# Editing a minibinder against a DUF3846 domain-containing protein

The surface this binder covers combines a helix carrying methionine, valine and aromatic side chains with a pair of neighbouring leucines, bordered by acidic and polar residues. It belongs to the target, a DUF3846 domain-containing protein from Eubacteriales. The binder has 63 residues and meets this surface with its second and third helices.

Target sequence: MKKETTIKVLMVEPGEHPKEVTLDNNLDALQKAVSIGCEDQGLIEIIGLEDGICLLCNEEGKLLQLEGNRRVGDDIITGVFYILGEDGDGELTSLPQEAMDRYKERFGEPKRYTQSEIDKAMVMRFFYG

Starting binder: QDYFDRFLDLLDSGRFNREQAIRLFELFLYYVRRGLFSRRESRYIYRRFKRIVRRFKRERRAR

Backbone model:
């Protein structure tokens, strides 16, 4: 199956309102996209949100002490993350516009988190998730 | 690194229930925040904890 070479996704930065951006759909570009503000290029993590929709973030964001961004379930994502689509074969795709609008509303208000809150969320994800 | 070796010795010293593993993980985060581990050392221990959590899941399934 051919995958999209570029994808339209929702970008969510700490302290910023969400915005629509386009990313190249390859591993190197995705790793760079989650490593904004980092000394080193990080590894990606993909978290399923709902059927056909997932979240892309830096796998080591909390360990690298990146800024707390938004709460997602019991987790607090640190650093920039992206909401994007996923097809039935597990390939990353553009985010459908209806989902784009929903997630813009959901993440519309920037949040702030203490290090204690982030550490607690990390424990919750590691040991109870 | 004296702190890193000591922490690994502690981590390798026995079997841990979930609560004990959580306390060790919290100690690890404390050391990371204090800069007592290099980035490479922090990543190694972090990945070690990922394996420990997987063992908890495998042991429960094997029952």
């Amino acid at each position: 199956m051919k995958k999209e070479t570029t994808i339209k996704v929702l970008m969510v930065e700490p302290g910023e309102h969400p915005k629509e951006v386009t990313l190249d759909n390859n591993l190197d570009a995705l790793q760079k996209a989650v490593s904004i503000g980092c000394e080193d290029q990080g590894l990606i993590e993909i978290i399923g949100l709902e059927d056909g929709i997932c979240l892309l973030c830096n796998e080591e964001g909390k360990l690298l002490q990146l800024e707390g961004n938004r709460r997602v379930g019991d987790d607090i994502i640190t650093g920039v993350f992206y909401i994007l689509g996923e097809d039935g074969d597990g390939e990353l795709t553009s985010l459908p516009q209806e989902a784009m609008d929903r997630y813009k509303e959901r993440f519309g208000e920037p949040k702030r988190y203490t290090q204690s809150e982030i550490d607690k969320a990390m424990v919750m994800r590691f040991f109870y998730g | 690194q004296d702190y890193f070796d000591r922490f690994l010795d502690l981590l390798d010293s026995g079997r841990f229930n979930r609560e004990q593993a959580i306390r060790l993980f919290e100690l690890f985060l404390y050391y990371v925040r204090r800069g007592l581990f290099s980035r490479r050392e922090s990543r190694y221990i972090y990945r070690r904890f990922k394996r420990i959590v997987r063992r908890f899941k495998r042991e429960r399934r094997a029952r």

All structures and binding outcomes here are computational predictions, and none comes from an assay. Each variant carries edits chosen by a script and is compared with the parent sequence, meaning the best design up to that point. Edits always refer to binder positions.

## Variant 1: L29T/R33K/F49D

Q: How does L29T/R33K/F49D compare with the starting binder?

A: It is a far poorer predicted binder. In the parent sequence, L29 on helix 2 rests against target D119 and M122, R33 forms a salt bridge with D119, and F49 on helix 3 touches target F126. The variant has no reliable modelled placement, so its contacts are unknown. Putting a charge beside an aromatic ring may be costly, but no edit is isolated.

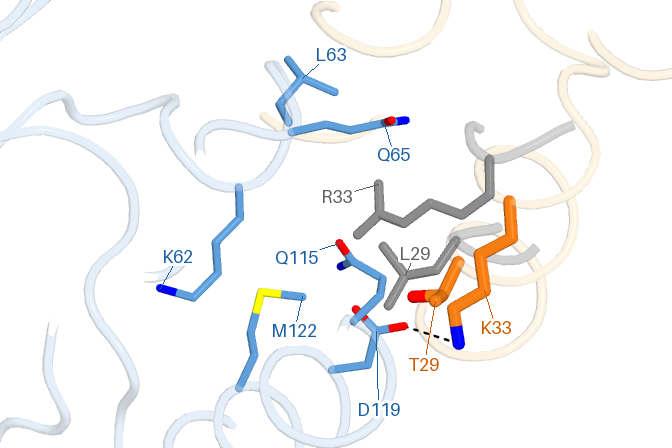
R33K and L29T near target Q115, D119 and M122, with old side chains gray, new ones orange and target residues blue. These views use one predicted model apiece and draw its polar contacts as dashes; some don't hold up in repeat predictions, and the text doesn't count them.

## Variant 2: R33S/R43L/Y46I

Q: What does R33S/R43L/Y46I do to predicted binding?

A: These edits are expected to reduce affinity. They remove the arginines that pair with target D119 and E60, along with a helix 3 tyrosine that spans target L63, M122 and F126. The new arrangement is uncertain, though losing both charge pairing and a broad ring is a plausible cause.

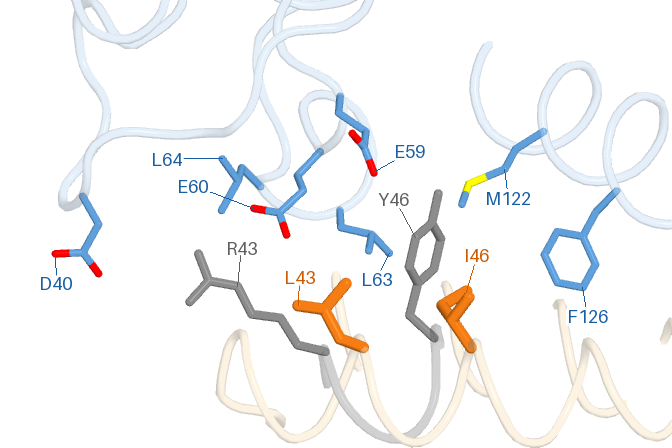
Y46I and R43L with target E60, L63, M122 and F126.

## Variant 3: L29S/R33K/F49M

Q: How does the binder fare with L29S/R33K/F49M?

A: Predicted affinity falls sharply, and again no dependable complex emerges. Methionine keeps binder position 49 nonpolar, so the charge of aspartate cannot explain both this result and variant 1. The two share R33K, a small polar residue at 29 and the loss of the ring beside target F126, any of which could matter.

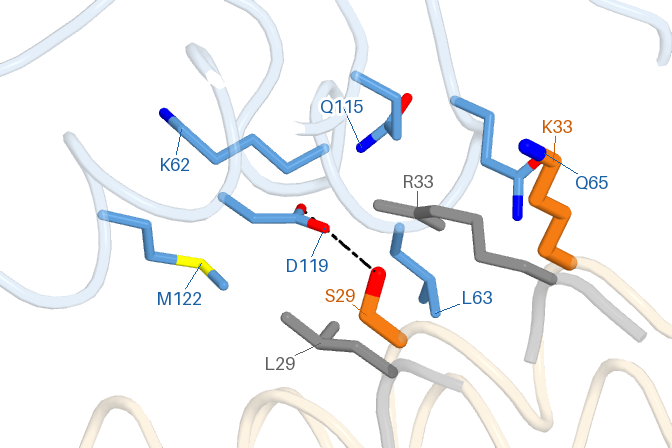
R33K and L29S near target Q115, D119 and M122.

## Variant 4: S42T/V53R

Q: What follows from S42T/V53R on helix 3?

A: The result is a better predicted binder and becomes the parent sequence. Binder T42 touches target L63, as serine did. V53 lay against target F126 and F127, whereas R53 stays against F126 and hydrogen-bonds to its backbone. Arginine's long stem and polar tip suit both roles, which may explain the gain, although T42 could contribute. Elsewhere, binder I22 and V32 slip away from target V123 and L63, respectively.

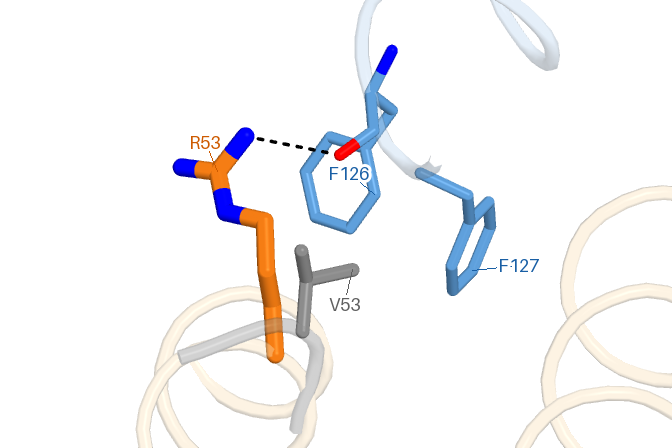
V53R beside target F126 and F127.

## Variant 5: R33E/R43L

Q: How does R33E/R43L affect the new parent sequence?

A: A reduction in affinity is expected. Binder E33 hydrogen-bonds to target Q115, but places a negative charge near D119, where arginine made a salt bridge. Binder L43 still touches target E60 but cannot pair with it or with D40. Binder R39 picks up a bridge to E60, apparently too little to make up for the losses.

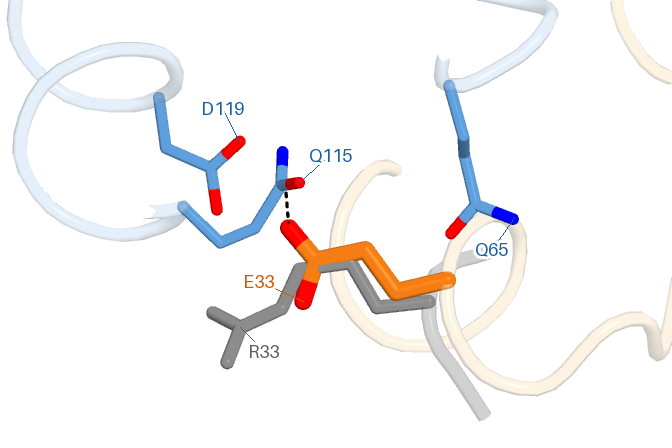
R33E among target Q65, Q115 and D119.

## Variant 6: L29Y/R43D

Q: What is the predicted effect of L29Y/R43D?

A: This variant is a much poorer predicted binder. Binder Y29 keeps leucine's contacts, extends to target K62 and L63, and hydrogen-bonds to the K62 backbone. Binder D43 trades salt bridges with target D40 and E60 for a like charge near E60, even as binder R39 bridges to E60. Repulsion is a likely cost, and the bulky tyrosine may be another.

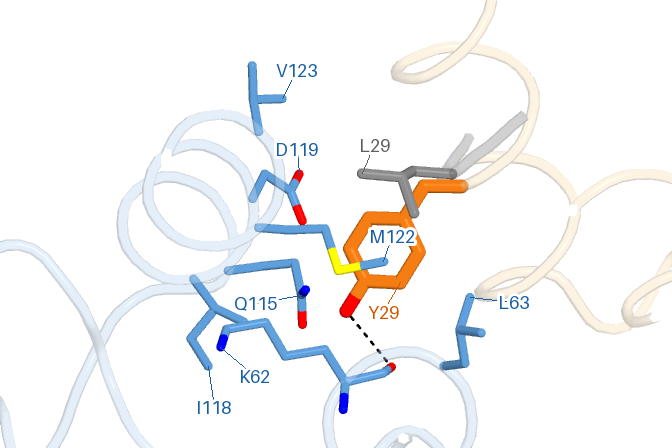
L29Y with target K62, L63, D119 and M122.

## Variant 7: R18W/I22V

Q: What happens with R18W/I22V on helix 2?

A: The pair is expected to enhance affinity, and both edits enter the parent sequence. Binder R18 lay against target Y128, while W18 lies against F127. Binder V22 keeps isoleucine's contact with F127 and gives up Y128. A broad tryptophan ring may cover the nonpolar F127 well, with the smaller valine leaving it room, but their contributions cannot be separated.

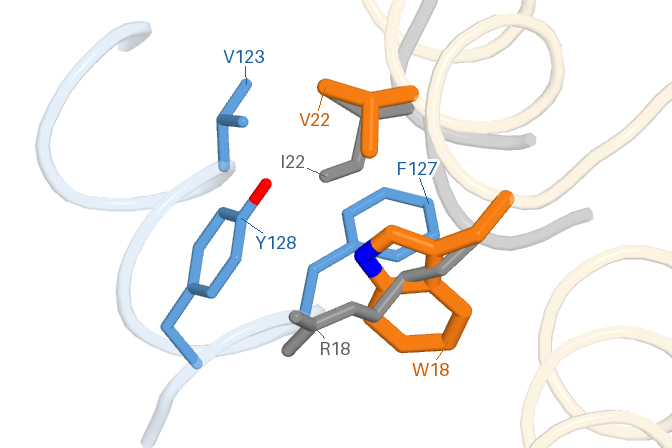
I22V and R18W near target V123, F127 and Y128.

## Variant 8: L29Q/V32I/R39M

Q: Where does L29Q/V32I/R39M leave the design?

A: It gives a better predicted binder, which is carried forward as the parent sequence. Binder Q29 keeps leucine's contacts with target D119 and M122 and adds a hydrogen bond to the D119 backbone. Binder I32 settles against target Q65, which valine only grazed.

On helix 3, binder M39 gives up arginine's salt bridges to target E39 and D40 and covers target L63 as well as L64, a natural setting for a flexible nonpolar chain. Together these gains seem to outweigh the lost bridges and a lost hydrogen bond from binder R33 to the target K62 backbone.

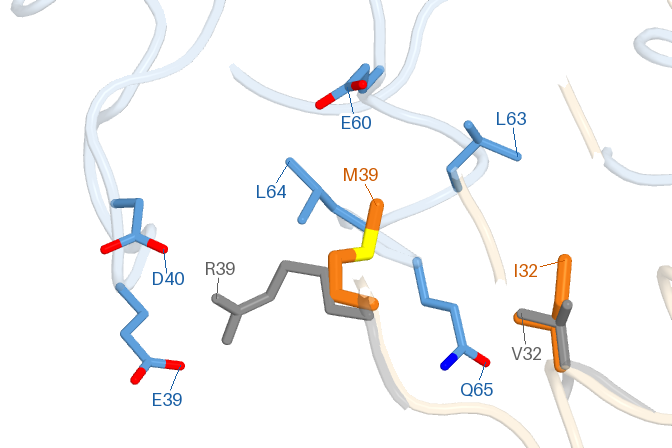
R39M and V32I with target E39, D40, L63, L64 and Q65.

## Variant 9: F7Q/M39R/R53K

Q: How does F7Q/M39R/R53K compare with the parent sequence?

A: Expected affinity drops steeply. Binder R39 regains its bridges to target E39 and D40 but leaves L63 and L64. Binder K53 preserves both the contact and the backbone hydrogen bond with target F126. Position 7, on binder helix 1, has no steady target contact either way. Uncovering the leucines is the visible loss, though effects of F7Q on the fold or of the shorter lysine remain possible.

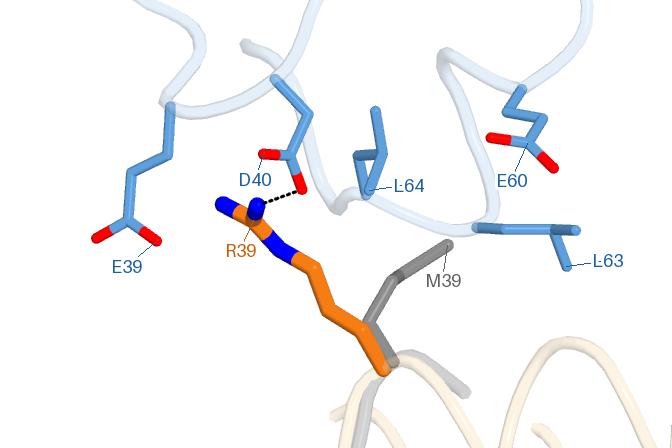
M39R near target E39, D40, L63 and L64.

## Variant 10: M39R/R53V

Q: What comes of M39R/R53V?

A: Restoring these starting residues makes a far poorer predicted binder. Binder R39 pairs with target D40 and touches L64 but loses L63. Binder V53 reaches target F126 and F127 but cannot make the backbone hydrogen bond, and binder W18 gains a contact with target Y128. The result suggests that M39, R53 or both are worth more than these new contacts.

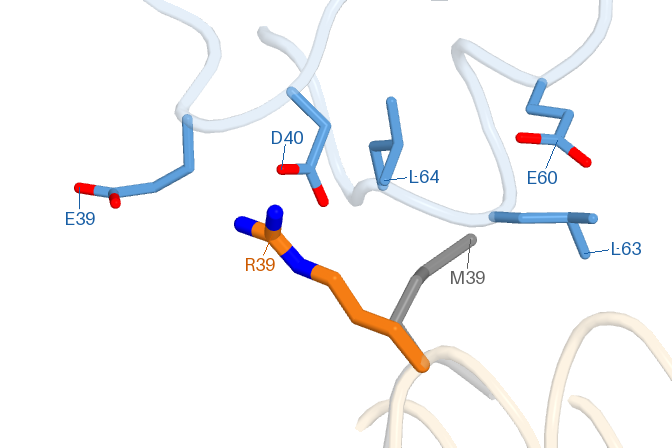
M39R with target D40, L63 and L64.

## Variant 11: D9S/Q29L

Q: What does D9S/Q29L change?

A: It is expected to reduce affinity greatly. Binder L29 still meets target D119 and M122, but the hydrogen bond to the D119 backbone is gone. Neither residue at position 9 of binder helix 1 steadily touches the target. This points to glutamine's amide as valuable, although an indirect effect of D9S is not excluded.

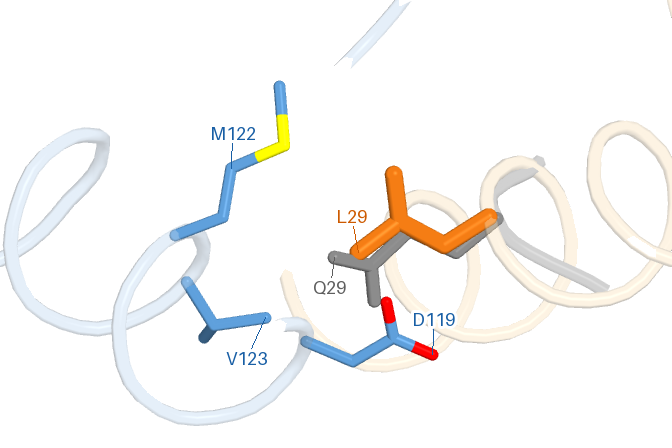
Q29L beside target D119, M122 and V123.

## Variant 12: E26K/Q29R

Q: How does E26K/Q29R on helix 2 fare?

A: Predicted binding is much weaker. Binder K26 leans on target V123, which glutamate hardly reached. Binder R29 retains the D119 and M122 contacts, forms a salt bridge with target D119, and hydrogen-bonds to the backbone of target K62 instead of D119. These contacts do not readily explain so large a drop. Losing glutamine's particular bond, or crowding positive charge near binder R33, may contribute.

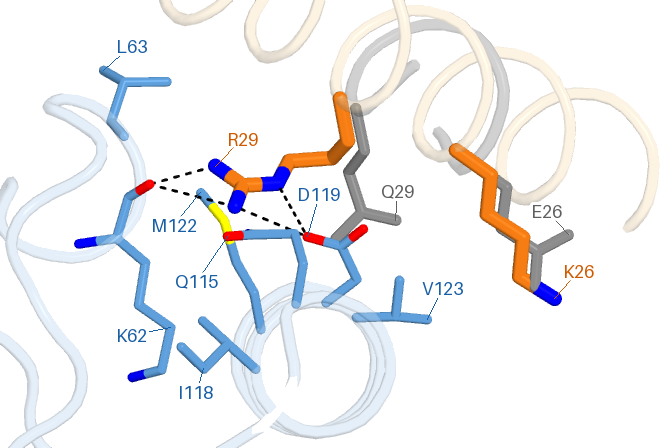
Q29R and E26K with target K62, D119, M122 and V123.

## Variant 13: W18F/T42I

Q: What is the outcome of W18F/T42I?

A: Predicted affinity is about the same, and the parent sequence stays. Binder F18 keeps the contact with target F127 and adds Y128, while binder I42 touches target L63 as threonine did. Unless the edits offset each other, position 18 accepts either ring and position 42 does not need a hydroxyl.

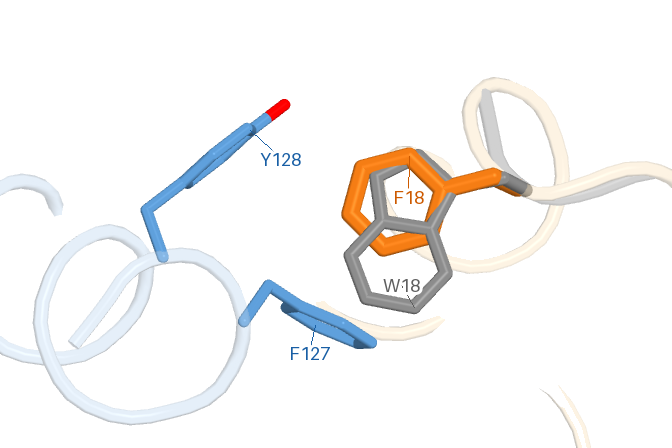
W18F beside target F127 and Y128.

## Variant 14: E26F/F49Y/R53H

Q: How does the design respond to E26F/F49Y/R53H?

A: It becomes a far poorer predicted binder, with no trustworthy placement on the target. In the parent sequence, E26 only brushes target V123, while F49 and R53 both meet target F126. Histidine may be too short to replace arginine's backbone bond, and the added hydroxyl at 49 or ring at 26 may fit badly, but these are conjectures.

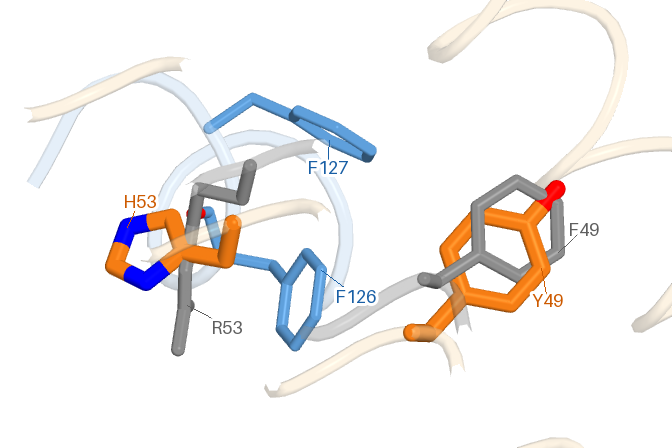
R53H and F49Y near target F126 and F127.

## Variant 15: F25Y/Q29R

Q: What does F25Y/Q29R mean for predicted affinity?

A: A large reduction is expected. Binder F25 sits among target M122, V123, F126 and F127, a nonpolar setting where a hydroxyl could lack a partner. The variant's contacts cannot be modelled with confidence. Q29R, which replaces the glutamine bonded to target D119, also accompanied a large drop in variant 12, so tyrosine cannot be singled out.

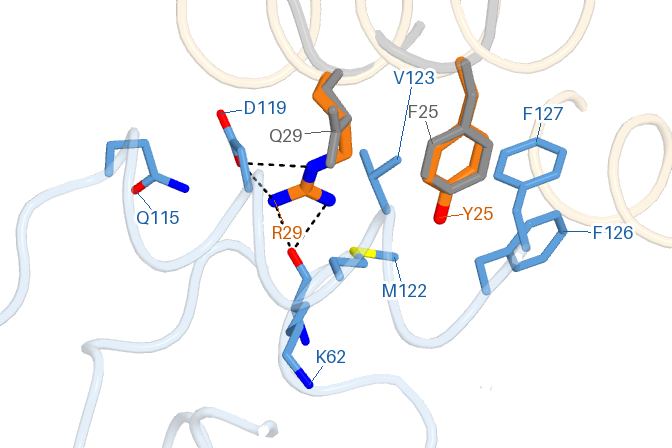
F25Y and Q29R with target D119, M122, V123, F126 and F127.

## Variant 16: V22I/Q29L/R53V

Q: What results from V22I/Q29L/R53V?

A: This is a much poorer predicted binder. Binder I22 regains target Y128 and binder V53 regains target F127, but L29 and V53 forfeit the hydrogen bonds to the target backbone at D119 and F126. Binder K57 steps in, bonding to the F126 backbone and touching F127, while binder F28 loses target L63. The new contacts apparently do not replace what Q29 and R53 supply.

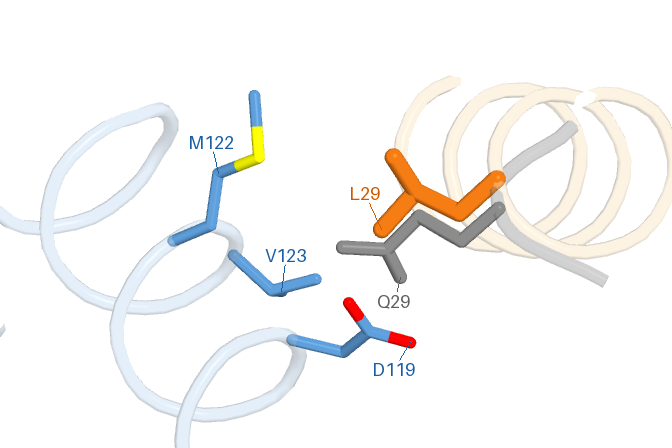
Q29L near target D119, M122 and V123.

## Variant 17: Q29Y/R33H

Q: How does Q29Y/R33H compare?

A: Affinity is expected to fall a long way. Binder Y29 touches target K62, L63 and M122 but loses D119 and its backbone bond. Binder H33 hydrogen-bonds to target Q65, Q115 and D119, yet lacks arginine's salt bridge. The kind of bond made to D119 may matter more than a wider spread of polar contacts.

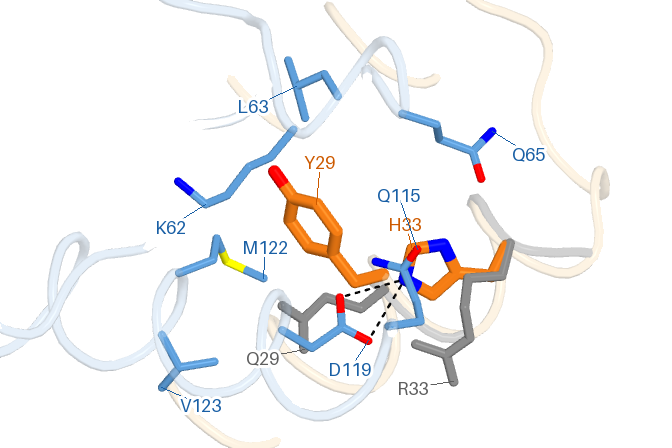
R33H and Q29Y with target K62, L63, Q65, Q115, D119 and M122.

## The final design: R18W/I22V/L29Q/V32I/R39M/S42T/V53R

The best design overall is variant 8, which includes the edits of variants 4 and 7. It is a far better predicted binder than the starting sequence, and its interface is modelled with confidence.

Final binder: QDYFDRFLDLLDSGRFNWEQAVRLFELFQYYIRRGLFSMRETRYIYRRFKRIRRRFKRERRAR

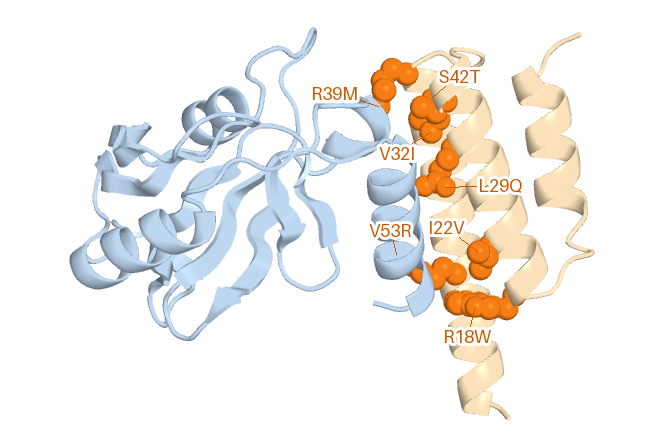
The whole final complex, with the target pale blue, the binder pale orange and side chains that differ from the start as orange spheres.

## What this target wants from a binder

The predictions favor nonpolar cover over the target's helical patch. Binder F25, Y46 and F49 gather around target F126, while V22 and an aromatic residue at 18, tryptophan or phenylalanine, meet target F127. Binder M39 covers target L63 and L64, helped at L63 by F28, Y46 and threonine or isoleucine at 42. Binder I32 rests against target Q65.

They also favor well-placed polar groups: glutamine at binder position 29 for the target D119 backbone, and arginine at 53 for the F126 backbone. Positive side chains complement the acidic border, with binder R33 pairing with target D119, R43 with E60 and K50 with E59.

The predictions argue against acidic residues at binder positions 33 and 43, replacing Q29, returning to arginine at 39 or valine at 53, and disturbing the rings at 25, 46 and 49. Every variant combines edits, so these preferences are inferences. Added salt bridges or hydrogen bonds do not by themselves ensure a better predicted binder.